# Fitting a nanobody to a bacterial heme oxygenase

How does a binder grip a surface that mixes greasy side chains, charges and exposed backbone? That is the problem posed by this site on a bacterial mycobilin-producing heme oxygenase, where helices lie beside a β-strand. Covering nonpolar surface is favorable, but a polar group that loses its water needs a new partner.

Target sequence: MIVVHTRLPIKEEFQEQFLKHLQKRSHDELSAMEGFEGISILKPLTVPHMLPNNTFVIETKWKDLESFLGYTRSEAFKKSHENLPPQEWFAGAASVEVFEA

Starting nanobody: QVQLQESGGGLVQAGGSLRLSCKASGIISSIFYMTWYRQAPGKERELVALIFPNNSSATVDSVKGRFTISRDNVQNTVYLEMNNLKPEDTAVYYCNALDGARGKDYWGQGTQVTVSS

Structure prediction before any mutation:
Amino acid sequence: MIVVHTRLPIKEEFQEQFLKHLQKRSHDELSAMEGFEGISILKPLTVPHMLPNNTFVIETKWKDLESFLGYTRSEAFKKSHENLPPQEWFAGAASVEVFEA
Amino acid sequence: QVQLQESGGGLVQAGGSLRLSCKASGIISSIFYMTWYRQAPGKERELVALIFPNNSSATVDSVKGRFTISRDNVQNTVYLEMNNLKPEDTAVYYCNALDGARGKDYWGQGTQVTVSS
């Protein structure tokens, strides 16, 4: 199983708006993708005595690496990346990490 | 437009090593990831490895522990370090880049790797 983390650093003053933005988005097209196994939205939590955390993580799970790559070439992927939040909401660059589970 | 140029292929004995390079040029700011694929004679093209701009990467199980993908963001070049090569690694190796903004991918011309026993 392949796990993909899309990491999105968001300025504190925009985090509630950003969460609502993510919750409004339909996952129906994603759920129809070959090899899709799940999605979770991870909201940042700041814990006392740890470094501040401003990063949302969209976690997607895939049967294999080829299933994820098929998604990235799909119309579903293209649509999900057309309506990005305002750049001023971001506290830093988005990034992607890939894991095997 | 993105142009990809592979290099570093050749003939090597089993157990040997090669390093493939893929240089990206043109309008490259929206490249979402780059990959290596390979195609042996009479077979379908298969995925080998994937890398993101932040150096997060993955390889397929058949080459895990033998092949390493890496990138140089200054040179806009992706590498495939291939160690402990086997005759079954013989193929044309292709570089691919996905333009995330346009949903379009680009392919290099390929570089031949031949592993003799």

Residues are numbered sequentially along each chain, without an antibody numbering scheme. Every structure and binding effect here is a prediction, not a measurement. Each mutant changes the nanobody and is compared with the incumbent, the best design so far.

## 1. Tyr33Phe

What is a hydroxyl worth? In the nanobody's CDR1 loop, Tyr33 rests against target Leu69 and Thr72 and hydrogen-bonds to the latter. Tyr33Phe is predicted to weaken binding. The mutant has no reliable placement on the target, but the missing hydrogen bond is a plausible cause.

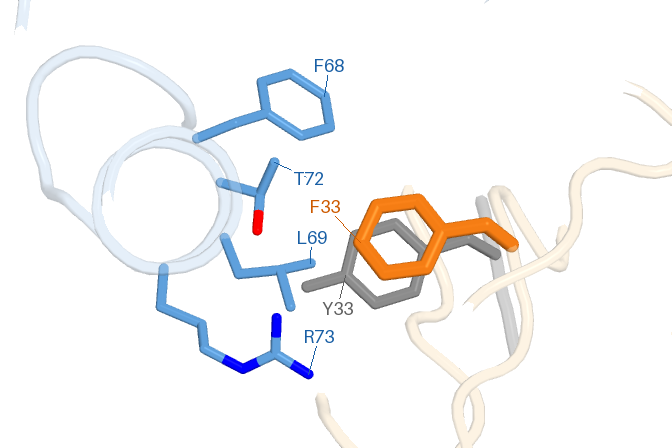
Tyr33Phe near target Phe68, Leu69, Thr72 and Arg73, with the old side chain gray, the new one orange and target residues blue. Throughout, dashed lines are the polar contacts of just the one model drawn; the text follows the consensus of the predictions, so the two can differ.

## 2. Ser56Thr

What does an extra methyl do beside the strand? Ser56, in CDR2, touches target Glu97 and hydrogen-bonds to the backbone of target Val98. Ser56Thr ranks worse, and its binding geometry is uncertain. Threonine keeps a hydroxyl, so the trouble may be its branch crowding the strand.

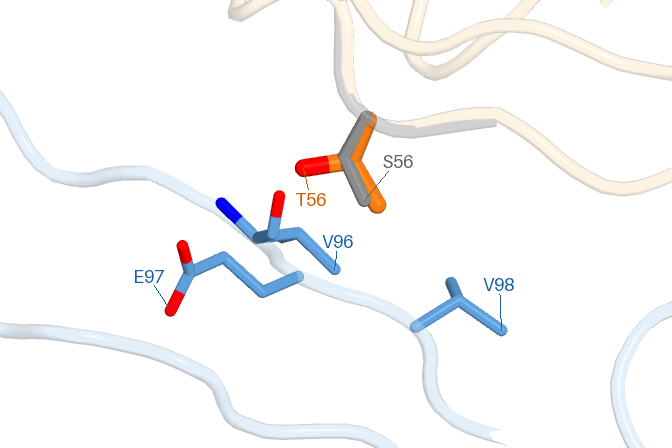
Ser56Thr, laid onto the earlier design's pose, beside target Val96, Glu97 and Val98.

## 3. Tyr33Arg

Can a different hydrogen-bond donor serve target Leu69 and Thr72, the partners of Tyr33? Tyr33Arg is predicted to bind much more weakly, with no dependable pose. Arginine probably suffers both from lacking the ring and from bringing positive charge near target Arg73.

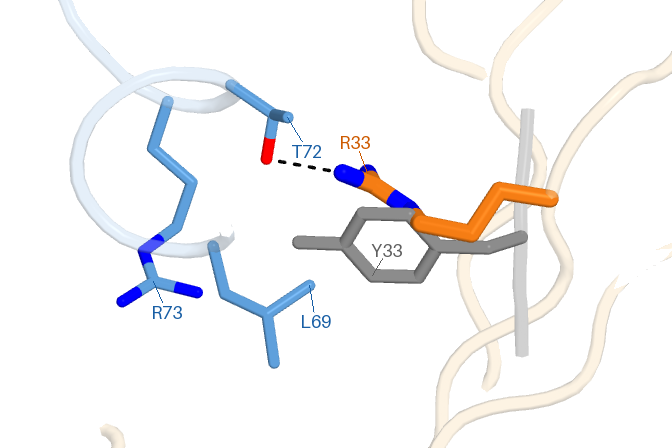
Tyr33Arg with target Leu69, Thr72 and Arg73.

## 4. Ala58His

How does a ring fare where CDR2's Ala58 meets target Leu65? Ala58His ranks worse. No trustworthy arrangement emerges, though histidine may be too bulky and polar for this close, greasy contact.

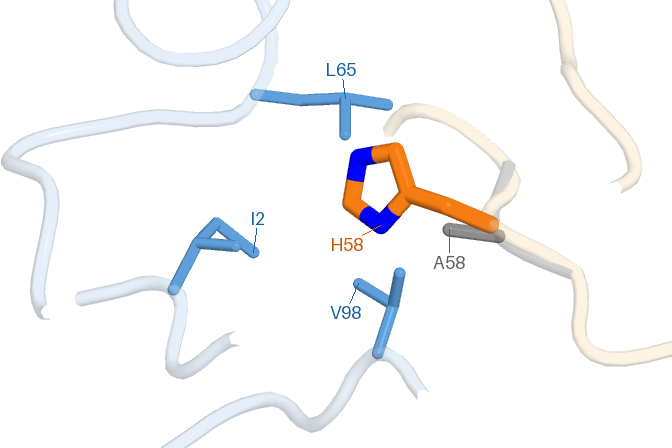
Ala58His, overlaid on the earlier design's pose, near target Ile2, Leu65 and Val98.

## 5. Leu98Phe

Does shape matter where Leu98, in CDR3, leans on target Thr72? Leu98Phe is predicted to strengthen binding greatly and becomes the incumbent. The ring reaches target Arg73 as well as Thr72, and that arginine trades a hydrogen bond with nanobody Tyr37 for one with Tyr33. A flat aromatic face likely suits arginine, whose long chain and charged tip can both lie against a ring.

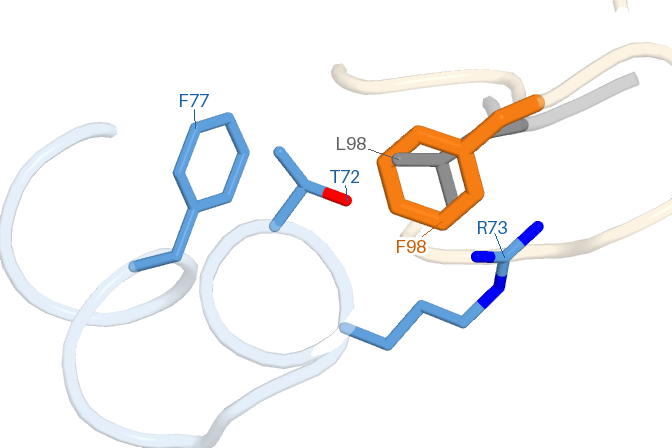
Leu98Phe with target Thr72, Arg73 and Phe77.

## 6. Thr35Met

What happens if CDR1's Thr35, which only grazes target Leu69, grows longer? Thr35Met ranks far worse. Methionine does settle against Leu69, but nanobody Asn96 loses its hydrogen bond to target Arg73. The added bulk may disturb the polar contacts around that arginine, costing more than it gains.

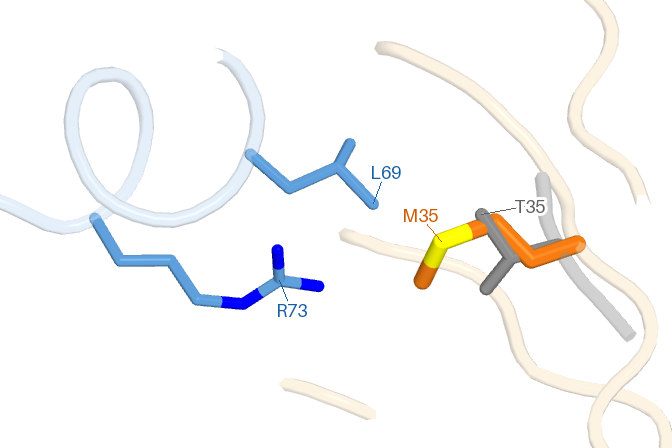
Thr35Met beside target Leu69 and Arg73.

## 7. Phe52Tyr

How does a hydroxyl sit among target Phe68, Val96 and Val98, the neighbors of CDR2's Phe52? Phe52Tyr is predicted to bind more weakly. The ring keeps these partners, but nanobody Phe32 slips off Val96. The hydroxyl gains no hydrogen bond to the target and may nudge its surroundings.

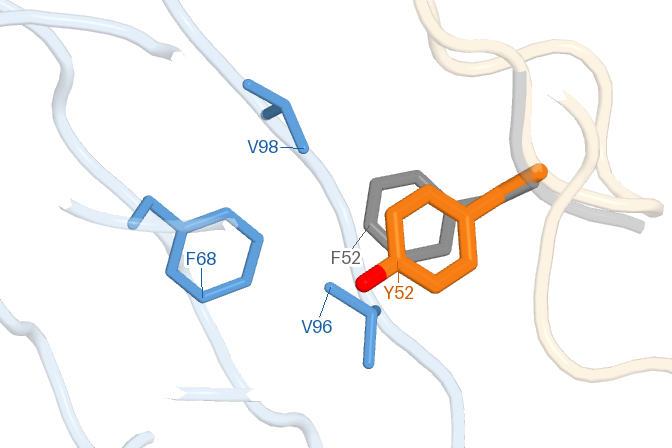
Phe52Tyr among target Phe68, Val96 and Val98.

## 8. Phe98Ile

Could a branched aliphatic chain replace Phe98 against target Thr72 and Arg73? Phe98Ile is predicted to weaken binding sharply. Isoleucine touches target Phe77 instead, and the whole nanobody shifts: its Leu47 leaves target Leu65 and Glu66, and its Ser56 stops resting on target Glu97. The ring seems to help hold the overall orientation.

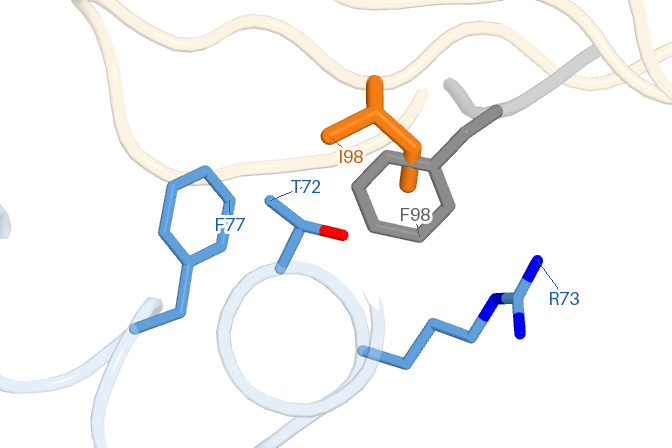
Phe98Ile with target Thr72, Arg73 and Phe77.

## 9. Phe32Tyr

What about a hydroxyl on CDR1's Phe32, which lies against target Phe77 and Val96? Phe32Tyr ranks better and is carried forward. Tyrosine keeps the same partners and shows no new hydrogen bond to the target, so the contacts do not explain the gain.

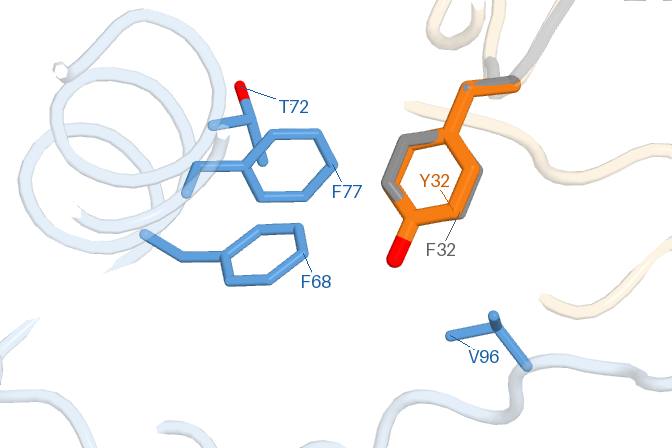
Phe32Tyr near target Phe68, Thr72, Phe77 and Val96.

## 10. Phe52Asn

How does a small amide compare with Phe52 against target Phe68, Val96 and Val98? Phe52Asn ranks far worse, and the prediction cannot place it with confidence. Asparagine presumably covers little of this hydrophobic patch and finds no side chain there to bond with.

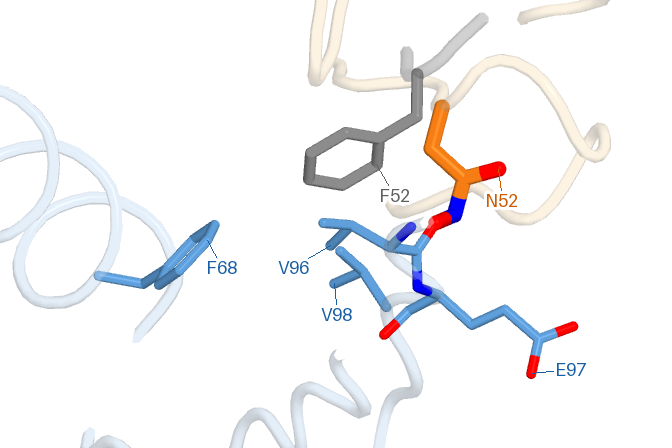
Phe52Asn with target Phe68, Val96, Glu97 and Val98.

## 11. Ser56Met

Can a flexible chain substitute for Ser56, which touches target Glu97 and bonds to the Val98 backbone? Predicted binding is much weaker with Ser56Met, and the pose is unresolved. Methionine is larger and has no hydroxyl, so both crowding and a lost bond are plausible.

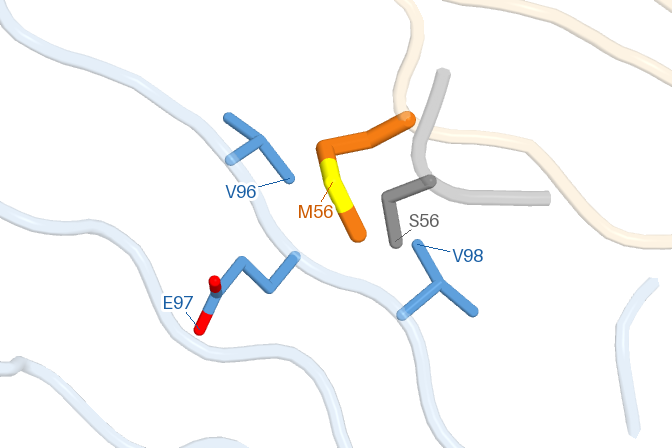
Ser56Met beside target Val96, Glu97 and Val98.

## 12. Tyr32Glu

What does a negative charge do where Tyr32 meets target Phe77 and Val96? Tyr32Glu is predicted to bind far more weakly. Glutamate only brushes target Phe77 and His81, and nanobody Ala58 loses contact with target Val98. A carboxylate probably prefers water to the nonpolar surface that the ring covered.

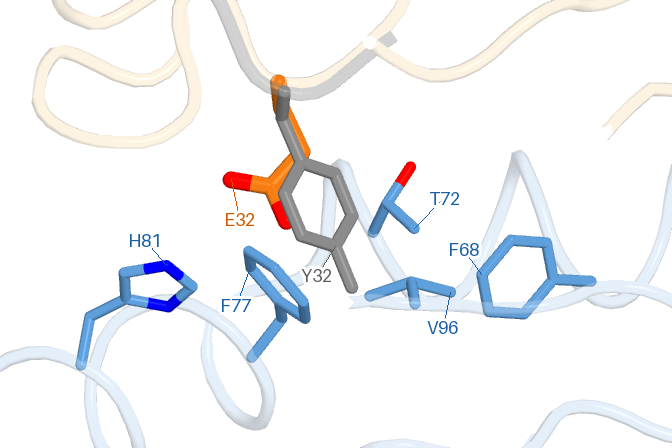
Tyr32Glu near target Phe77, His81 and Val96.

## 13. Phe98Tyr

Does a hydroxyl change how Phe98 works against target Thr72 and Arg73? Phe98Tyr ranks about the same, so the incumbent keeps phenylalanine. Tyrosine preserves both contacts and adds a hydrogen bond to the Thr72 backbone. That bond may merely repay the cost of taking the hydroxyl out of water.

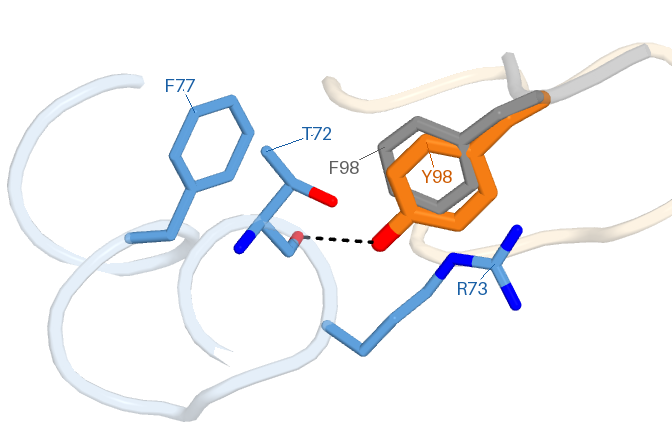
Phe98Tyr with target Thr72, Arg73 and Phe77.

## 14. Ser56Val

How would a compact hydrophobe do in place of Ser56, beside target Glu97 and the Val98 backbone? Ser56Val ranks far worse, without a credible pose. Valine resembles threonine in shape but lacks its hydroxyl, and it carries the larger penalty. Together with methionine, the pair suggests that both small size and hydrogen bonding count here.

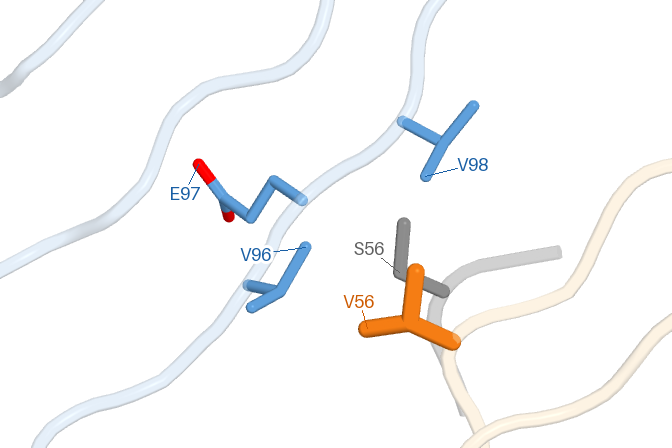
Ser56Val beside target Val96, Glu97 and Val98.

## 15. Asn54Ser

Does length matter for CDR2's Asn54, which hydrogen-bonds to the backbone of target Val96? Asn54Ser is predicted to bind more tightly and takes over as incumbent. Serine makes the same backbone bond, while nanobody Tyr33 gains contact with target Phe68. The shorter side chain may let the surfaces settle closer.

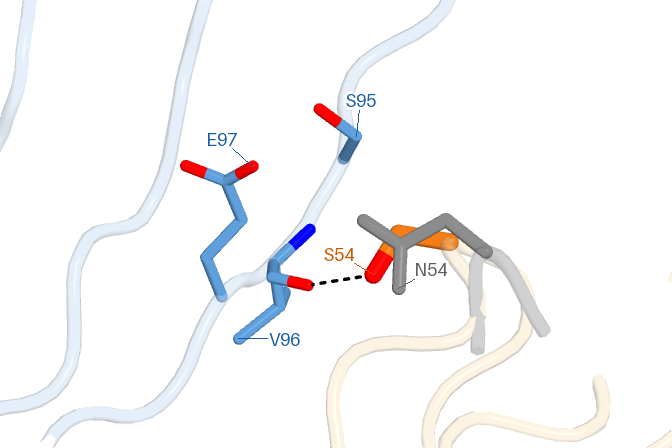
Asn54Ser along target Ser95, Val96 and Glu97.

## 16. Tyr32Asn

Can a neutral polar group stand in for Tyr32, now touching target Thr72, Phe77 and Val96? Tyr32Asn is predicted to weaken binding greatly. Asparagine makes no lasting contact with the target, and nanobody Tyr33 leaves target Phe68, although nanobody Asn96 regains its bond to target Arg73. Since both glutamate and asparagine fare badly, losing the ring probably matters more than charge.

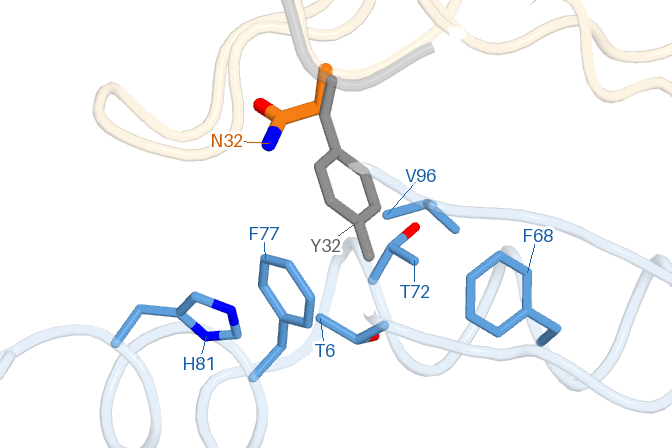
Tyr32Asn near target Thr72, Phe77 and Val96.

## 17. Gly100Leu

What does a side chain add at CDR3's Gly100, which just skims target Phe77 and His81? Gly100Leu leaves predicted binding about unchanged, and glycine stays. Leucine makes fuller contact with both, but nanobody Tyr32 leaves target Thr72 and nanobody Tyr33 loses its bond to target Arg73. The gains and losses appear to cancel.

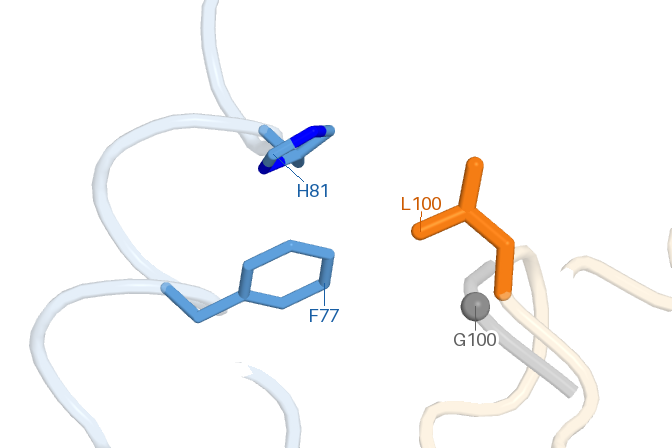
Gly100Leu beside target Phe77 and His81.

## 18. Phe52Leu

Is Phe52 interchangeable with another hydrophobe against target Phe68, Val96 and Val98? Phe52Leu ranks worse. Leucine keeps the valines and touches target Glu97, but misses Phe68. Nanobody Tyr33 also loses Phe68 and Tyr32 loses target Thr72, while nanobody Lys64 gains packing against target Glu100. Leucine's penalty is milder than asparagine's, suggesting that hydrophobicity does part of the job and the ring's reach does the rest.

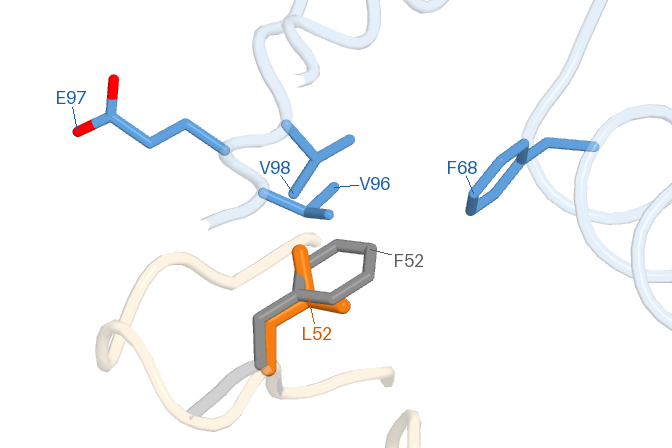
Phe52Leu with target Phe68, Val96, Glu97 and Val98.

## 19. Ser54His

How does a polar ring compare with Ser54 at the backbone of target Val96? Ser54His is predicted to bind more weakly. Histidine rests on target Ser95 and gives up the backbone bond. Nanobody Tyr33 loses target Phe68, though nanobody Asn96 bonds to target Arg73 again. Serine, asparagine and histidine rank in that order, consistent with a preference for a small hydrogen-bonding group.

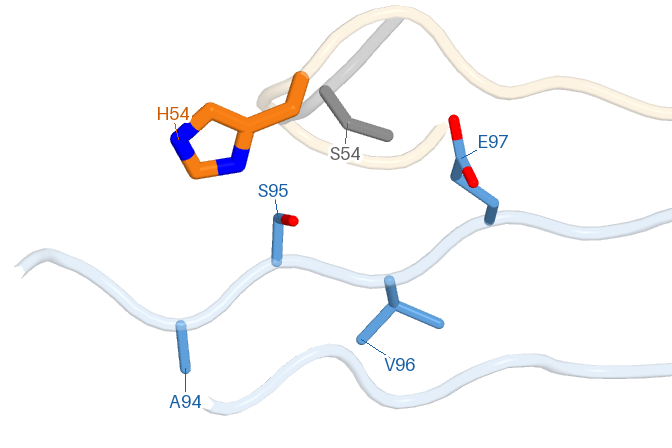
Ser54His along target Ala94, Ser95, Val96 and Glu97.

## What this target wants from a binder

The best design is Phe32Tyr/Asn54Ser/Leu98Phe. It ranks far better than the starting nanobody, and its interface is predicted with confidence.

Final nanobody: QVQLQESGGGLVQAGGSLRLSCKASGIISSIYYMTWYRQAPGKERELVALIFPSNSSATVDSVKGRFTISRDNVQNTVYLEMNNLKPEDTAVYYCNAFDGARGKDYWGQGTQVTVSS

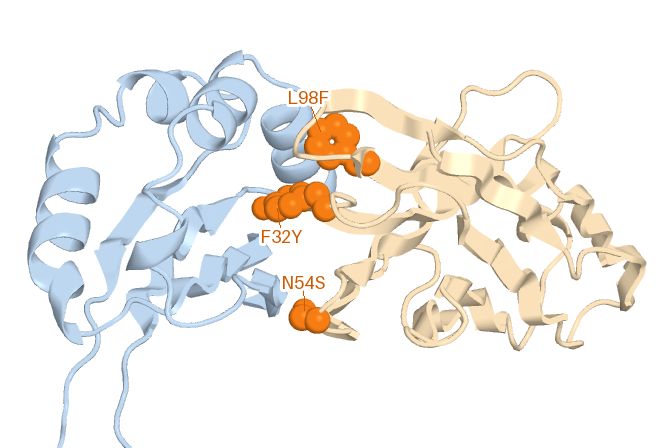
The whole final complex, with the target pale blue, the nanobody pale orange and side chains that differ from the start as orange spheres.

The predictions favor aromatic rings across the helices and the neighboring hydrophobic patch. Nanobody Tyr32 covers target Thr72, Phe77 and Val96, while Phe52 spans target Phe68, Val96 and Val98. Nanobody Tyr33 lies on target Phe68, Leu69 and Thr72, with hydrogen bonds to Thr72 and Arg73. At nanobody position 98, either phenylalanine or tyrosine suits target Thr72 and Arg73. Hydroxyls must be judged site by site: one is favored at nanobody positions 32 and 33, neutral at 98 and disfavored at 52.

Along the strand, the predictions favor serine at nanobody positions 54 and 56, bonding to the backbone of target Val96 and Val98. Nanobody Leu47, Leu50 and Ala58 add hydrophobic contact around target Leu65 and Leu69. Salt bridges join nanobody Asp105 to target Arg73 and nanobody Lys64 to target Glu100, with nanobody Asp61 close to that same glutamate despite their like charge. Of these supporting residues, only Ala58 is tested.

The changes to avoid, by these predictions, are replacing the rings with nonaromatic side chains, putting positive charge at nanobody position 33, and adding bulk at 35, 54, 56 or 58. An extra contact, as at nanobody position 100, is not expected to help if it displaces others.